User: What chemical problem does this site on translation initiation factor IF-3 pose for an antibody Fv?

Reply: The site spans a helix and neighbouring strands and loops, mixing greasy side chains with polar groups. A binder must cover the former without stranding the latter. All structures and binding effects here are computed, not measured.

User: These are the sequences, numbered sequentially along each chain.

Target: MRRRPQKPRPTGASQYRINHQIRIPQIRVIGPEGDQLGIMSPDEARDIAVEAGLDLVEVAPTAKPPVCRIMDYGKFRYEQSKKVSSARSARVEIKTLRMRPKTDTHDMETITRKARSFLEKGDKVRFVMRLRGREQAHISLWITKLNAMVETLNDIATVIQTPRIEGRMITATIEPNNSSSQSSSSSSSSAPSTTTSSSSS

Starting design: VH: EVQLLESGGGLVQPGGSLRLSCAASGFTDNSYLETWVRQAPGKGLEWVSSIIIGFGNTYYADSVKGRFTISRDNSKNTLYLQMNSLRAEDTAVYYCAKIGLIVFSGVTQDLWGRGTLVTVSS VL: DIQMTQSPSSLSASVGDRVTITCRASQSLSVLLNWYQQKPGKAPKLLIYATSKLQSGVPSRFSGSGSGTDFTLTISSLQPEDFATYYCQQLVTNPLTFGQGTKLEIK

Here is the predicted structure of the unmutated complex.
Amino acid sequence: MRRRPQKPRPTGASQYRINHQIRIPQIRVIGPEGDQLGIMSPDEARDIAVEAGLDLVEVAPTAKPPVCRIMDYGKFRYEQSKKVSSARSARVEIKTLRMRPKTDTHDMETITRKARSFLEKGDKVRFVMRLRGREQAHISLWITKLNAMVETLNDIATVIQTPRIEGRMITATIEPNNSSSQSSSSSSSSAPSTTTSSSSS
Amino acid sequence: EVQLLESGGGLVQPGGSLRLSCAASGFTDNSYLETWVRQAPGKGLEWVSSIIIGFGNTYYADSVKGRFTISRDNSKNTLYLQMNSLRAEDTAVYYCAKIGLIVFSGVTQDLWGRGTLVTVSS
Amino acid sequence: DIQMTQSPSSLSASVGDRVTITCRASQSLSVLLNWYQQKPGKAPKLLIYATSKLQSGVPSRFSGSGSGTDFTLTISSLQPEDFATYYCQQLVTNPLTFGQGTKLEIK
């Protein structure tokens, strides 16, 4: 783990300055959709990131002022790590769906419908549940809630990562049962078929 | 295969200290709670302390709060219980456990060590 | 804290009997309750997780049921190897409390 401020690293599980590690008085902020949010303090930018359930990431520390982007840092690191080790499966995408421990039944159903739609298109789905303070005392409850939602998708999906703690989040990843039967407009896809089915992490 | 191995038990005088260790051999990537559970001779199971992997939050039974400290060395994959100000009522077999609830396809993690005896007596 | 109360504290039964052990929580657990078997000198062994799900390798004569605050472990036809102490545990929140145990003796 890196603690020192540093220029962006080129590869792998590189560490950027994120969230409270960003201490420069003024930064240029880019939103999650690529929209420019302007120049502001890191405190203001962190508030925006927290409201969106995302991270503030310093992507261009040498710019004047430094440029930060609001994004899902966990997903970004995963994709960077995968790009370094892999060069195939260009058609496979991982769609991230976010929730909170206290997401109500209606919103959970909406997330499930979105997940189902992505899986039908051949995409993998990554669920992210961010925990705050005292919610961590009930970790088993939140893992169980995520499991229950994932189980409703067992008819069309296979779990490739069971719910686990990742940073300040509980995450799980699922993939379509039948990447070739997408029969939709073209994208059939699968991970490389080497069978290292032991849980590698 | 994964094994949990406790060490550090023994005989100690009241007011003394011991540090228990629990080393995991092998890989356990889905654990989220590492736990100490104790059992006094002839008595039931008593939860003592847990640490949440990743978040690092620690929790203690009221009977040990302020005297015991749970910690983890991630580089050694080892769980510790520092026990200070020991009392006769702390005499027990101490188990380490990875007690998780992962309910995909009926799989859950249930890993317990064989236990280490702590005896507190003058 | 969630208190867990088991009953009975001890029980004698014959091989072939149907045995029922109950566990009551001071607050709702949803489904986050486990059952363990412990034989003398051994570590506990998970039998049932999430109220009713049978752990791999556990005989089908064991079953669990319940919801909310009231939970039951049932052994449908008692075998000699089922002589043990049984514990429930809640997993909703820390402290992850156990019931006080039920000692099952074979007549």

Is a variant with I to D at VH position 52 and L to I at VL position 32 going to bind worse?

Reply: Yes, it is predicted to be worse. In the parent sequence, VH I52 rests against target Q136 and I139, and VL L32 against target L141 and T144. The variant has no reliable pose. A charge beside I139 may be costly, but the swaps cannot be judged separately.

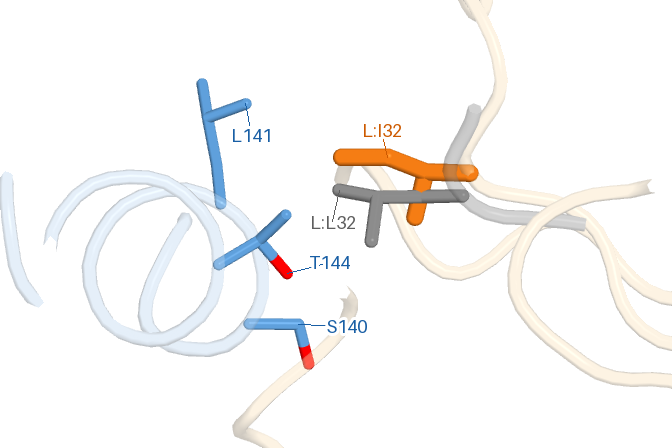
VL L32I near target S140, L141 and T144, overlaid on the parent pose, with the old side chain gray, the new orange and the target blue. Each close-up shows one of several predicted models, with close polar atoms joined by dashes; the text goes by what most predictions agree on, which may be fewer bonds.

User: Do I to Y at VH position 102 and N to K at VL position 94 make it stick better?

Reply: No, predicted binding worsens. VH I102 grazes target N147, while VL N94 hydrogen-bonds to target A137, backbone to backbone. Lysine could in principle keep that bond, and with no dependable pose the cause stays unclear.

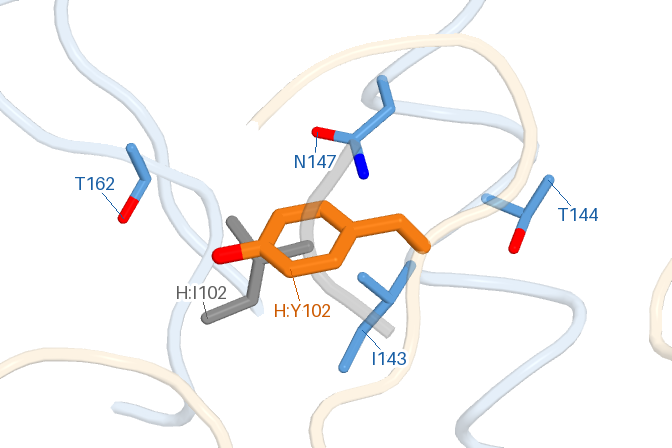
VH I102Y overlaid on the parent pose, near target I143, T144, N147 and T162.

User: Would you expect F to L at VH position 55 and V to F at VL position 92 to help?

Reply: Yes, they should help, and both carry forward. VH L55 keeps the phenylalanine's contacts with target Q136, I165 and R168, giving up L131 and I139 and adding G167. VL V92 only brushes the helix, whereas F92 lies against target H138 and L141 and bonds to H138 through its backbone. The ring plausibly fills spare room, though either swap could drive the gain.

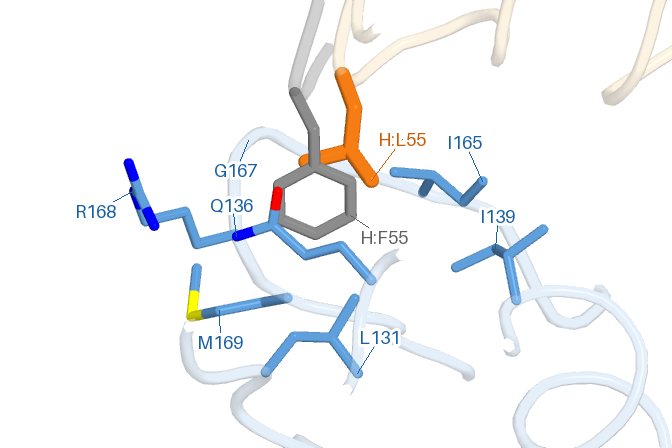
VH F55L among target L131, Q136, I139, I165, G167, R168 and M169.

User: Is G to A at VH position 54 going to weaken binding?

Reply: Yes, the prediction is worse. The glycine lightly touches target I165 and G167, and alanine yields no trustworthy pose. This CDR-H2 position may need glycine's small size or backbone freedom.

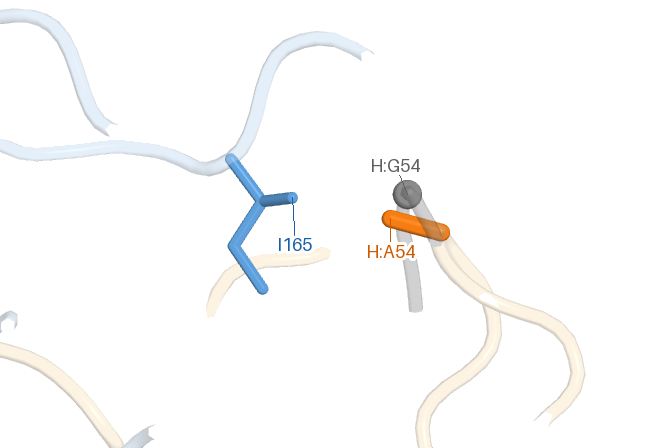
VH G54A beside target I165.

User: Do Y to N at VH position 32 and L to M at VH position 101 improve the hold?

Reply: No, modelled binding is worse. VH Y32 covers target I139, S140 and I143 and hydrogen-bonds to S140; asparagine contacts only I165. VH M101 keeps leucine's contact with target I143 but loses P163. VH F104 gains target N147, but the combined loss of nonpolar cover probably outweighs that.

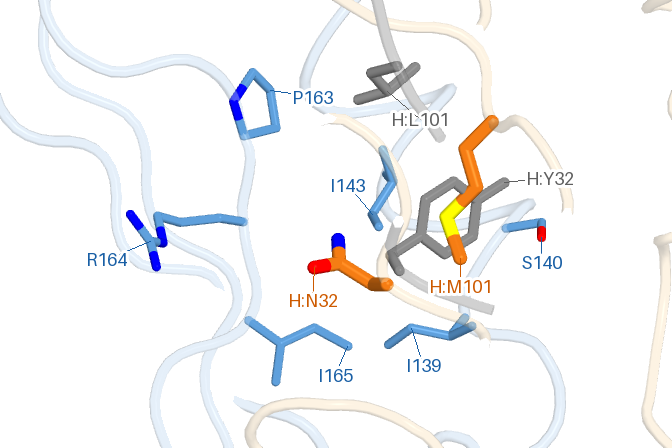
VH Y32N and L101M with target I139, S140, I143, P163, R164 and I165.

User: Would you expect I to L at VH position 102 to help?

Reply: No, predicted engagement is about unchanged, so the parent sequence stays. Isoleucine has no lasting contact here, and leucine merely skims target N147 and T162 in a shifted pose.

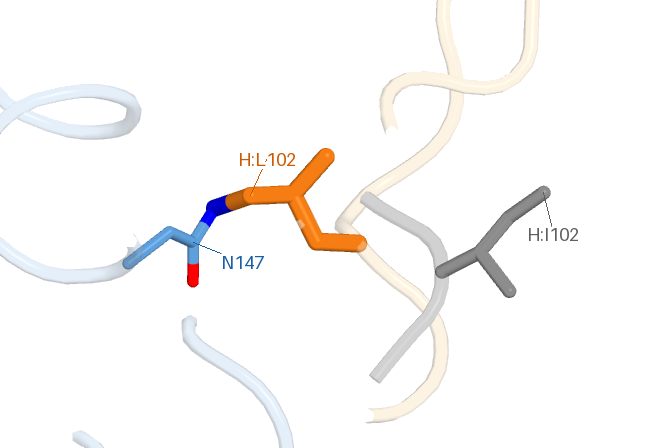
VH I102L near target N147, with the old binder overlaid on the new pose.

User: Is N to L at VH position 57 going to bind worse?

Reply: Yes, far worse in the prediction, with no reliable pose. Asparagine hydrogen-bonds to target Q136. Leucine's side chain cannot, which likely leaves that amide without a partner.

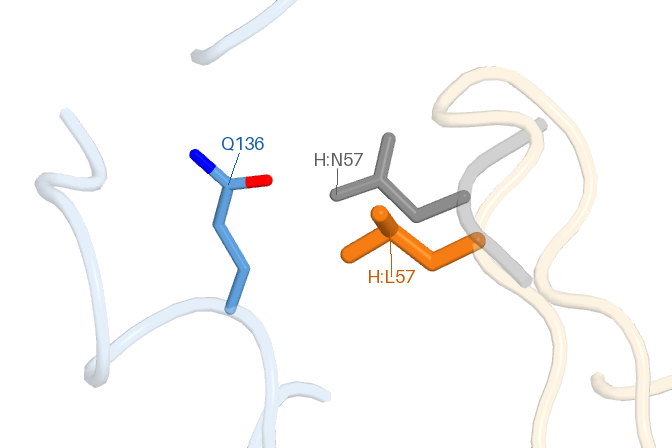
VH N57L beside target Q136.

User: Do I to V at VH position 53 and S to E at VL position 30 make it stick better?

Reply: Yes, computed binding improves, and this becomes the parent sequence. VH position 53 grazes target I165 either way. VL E30 settles against target L141, which serine hardly reaches. The pose shifts, and VL K53 forms a salt bridge with target E151. These contacts may explain the gain, but neither swap is isolated.

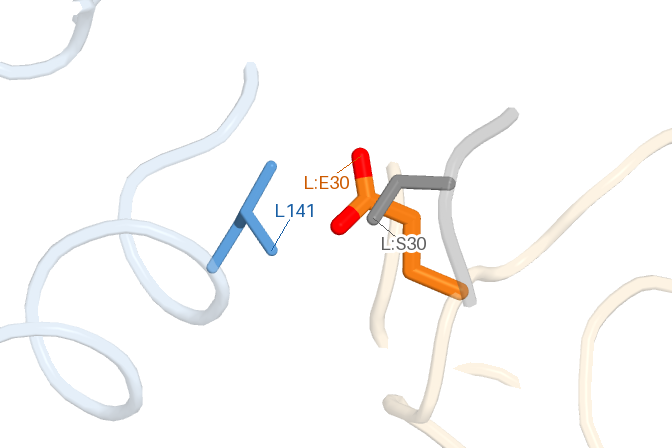
VL S30E beside target L141.

User: On this parent sequence, would you expect G to A at VH position 54 to help?

Reply: No, it should hinder engagement. Alanine presses on target I165, which glycine only brushes, and the pose moves. VL L91 gains a backbone hydrogen bond to target S140, but VH F104 leaves target V159. The methyl seems to displace the binder.

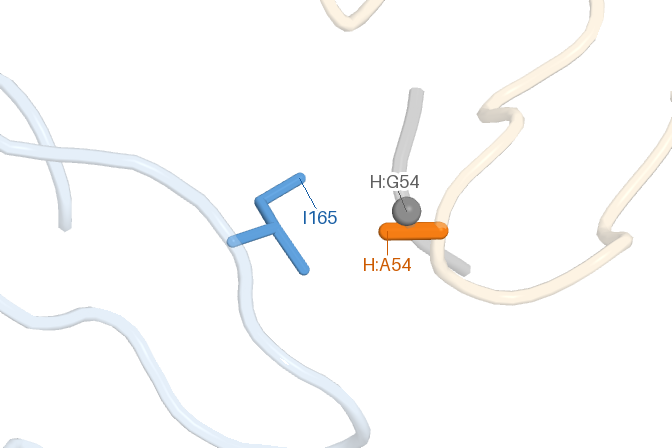
VH G54A next to target I165.

User: Is N to S at VH position 57 going to bind worse?

Reply: No, it is predicted to be better, and it is kept. Serine preserves the hydrogen bond to target Q136. As the pose adjusts, VH L33 meets target I139, VH I52 meets Q136, and VH Y59 bonds to the A137 backbone. Given the leucine result, I infer that this position needs polarity, and that a shorter side chain lets its neighbours approach.

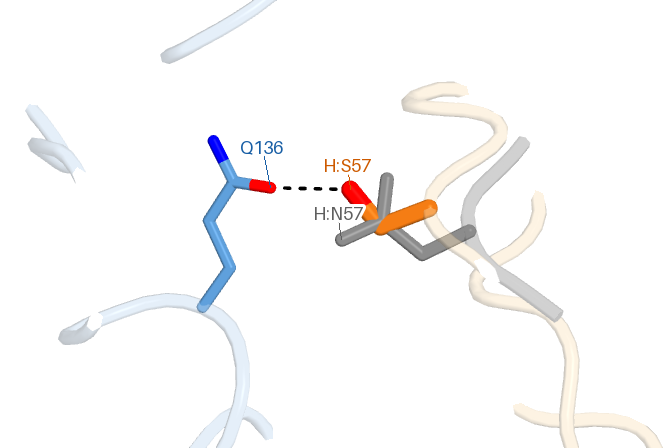
VH N57S next to target Q136.

User: Do G to A at VH position 54 and V to G at VH position 107 strengthen binding?

Reply: No, predicted binding weakens. VH position 107 makes no consistent contact either way, while VH A54 again leans on target I165. In the shifted pose, VH L55 gains target L131 and VH L101 gains I139, but VH Y32 loses I139 and S140, hydrogen bond included, which is a plausible cost.

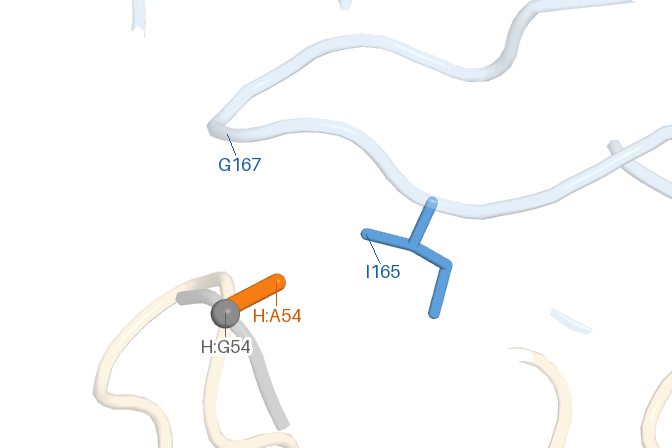
VH G54A near target I165 and G167, with the old binder overlaid on the new pose.

User: Would you expect I to L at VH position 102 and V to N at VL position 31 to help?

Reply: Yes, they should help, and both carry forward. VH position 102 goes from no stable contact to a backbone hydrogen bond with target T162. VH V103 also bonds to T162 through its backbone, and VH F104 gains target I160, while VL L32 loses S140. Neither residue at VL position 31 holds a contact. CDR-H3 appears better seated, but the leucine alone was neutral on an earlier parent sequence, so the credit is uncertain.

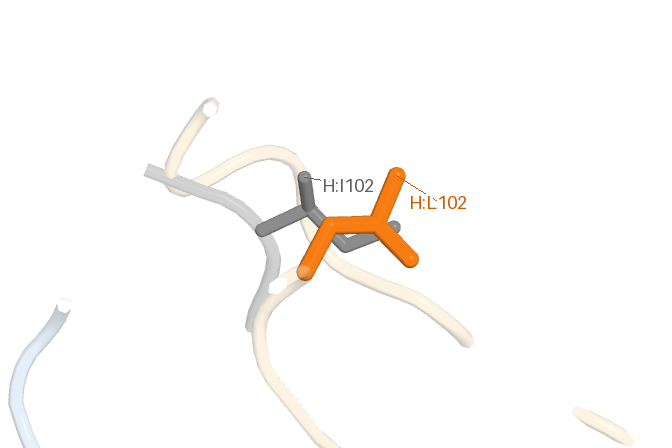
VH I102L, with no target residue close enough to draw.

User: Is a variant with S to N at VH position 31 and G to A at VH position 54 going to bind worse?

Reply: Yes, it is predicted to be far worse. Unlike the unengaged serine, VH N31 bonds to the backbone of target P163 and I165 and touches R164. VH A54 pushes against I165, and the pose shifts. VH L101 gains target I139 and VL L32 regains S140, but VH Y32 loses both. The new bonds apparently cannot make up for that.

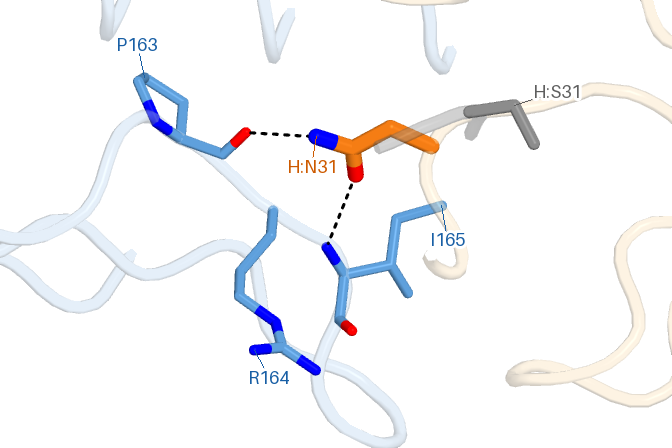
VH S31N with target P163, R164 and I165.

User: Do G to A at VH position 54 and T to A at VL position 51 make it stick better?

Reply: No, computed binding is far worse. VL position 51 has no persistent contact before or after. VH A54 turns a light touch on target I165 into packing, the pose moves, and VH Y32 again loses target I139 and S140. Its solo results make A54 the likely culprit, though the VL swap may contribute.

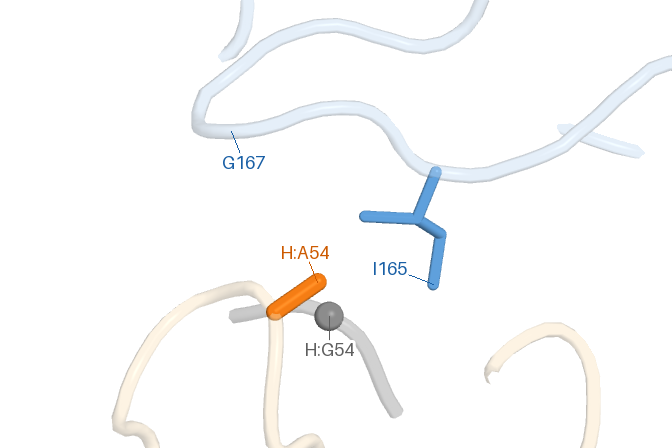
VH G54A with target I165 and G167.

User: Which design comes out best, and what does this target want?

Reply: The best carries VH I53V, F55L, N57S and I102L with VL S30E, V31N and V92F. It is predicted to bind far better than the start, with a moderately confident interface.

Final design: VH: EVQLLESGGGLVQPGGSLRLSCAASGFTDNSYLETWVRQAPGKGLEWVSSIIVGLGSTYYADSVKGRFTISRDNSKNTLYLQMNSLRAEDTAVYYCAKIGLLVFSGVTQDLWGRGTLVTVSS VL: DIQMTQSPSSLSASVGDRVTITCRASQSLENLLNWYQQKPGKAPKLLIYATSKLQSGVPSRFSGSGSGTDFTLTISSLQPEDFATYYCQQLFTNPLTFGQGTKLEIK

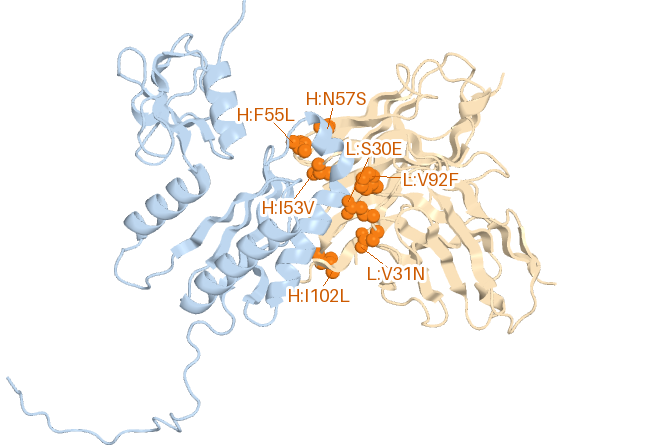
The final complex, target pale blue and binder pale orange, with changed side chains as orange spheres.

The predictions favor nonpolar cover for the target's helix: VH Y32, L33, I52 and L101 around I139 and I143, and VL L32 and F92 around L141. VH L55 and F104 extend that cover to target I165 and I160.

They also favor well-placed hydrogen bonds: a small polar residue at VH position 57 for target Q136, VH Y32 for S140, VH Y59 and VL N94 for A137, VL T93 for H138, and the CDR-H3 backbone for T162.

They argue against replacing VH G54 with even alanine, and against a greasy side chain at VH position 57. More tentatively, since the evidence comes from paired swaps, they disfavor a charge at VH position 52 and anything that pulls VH Y32 off the helix.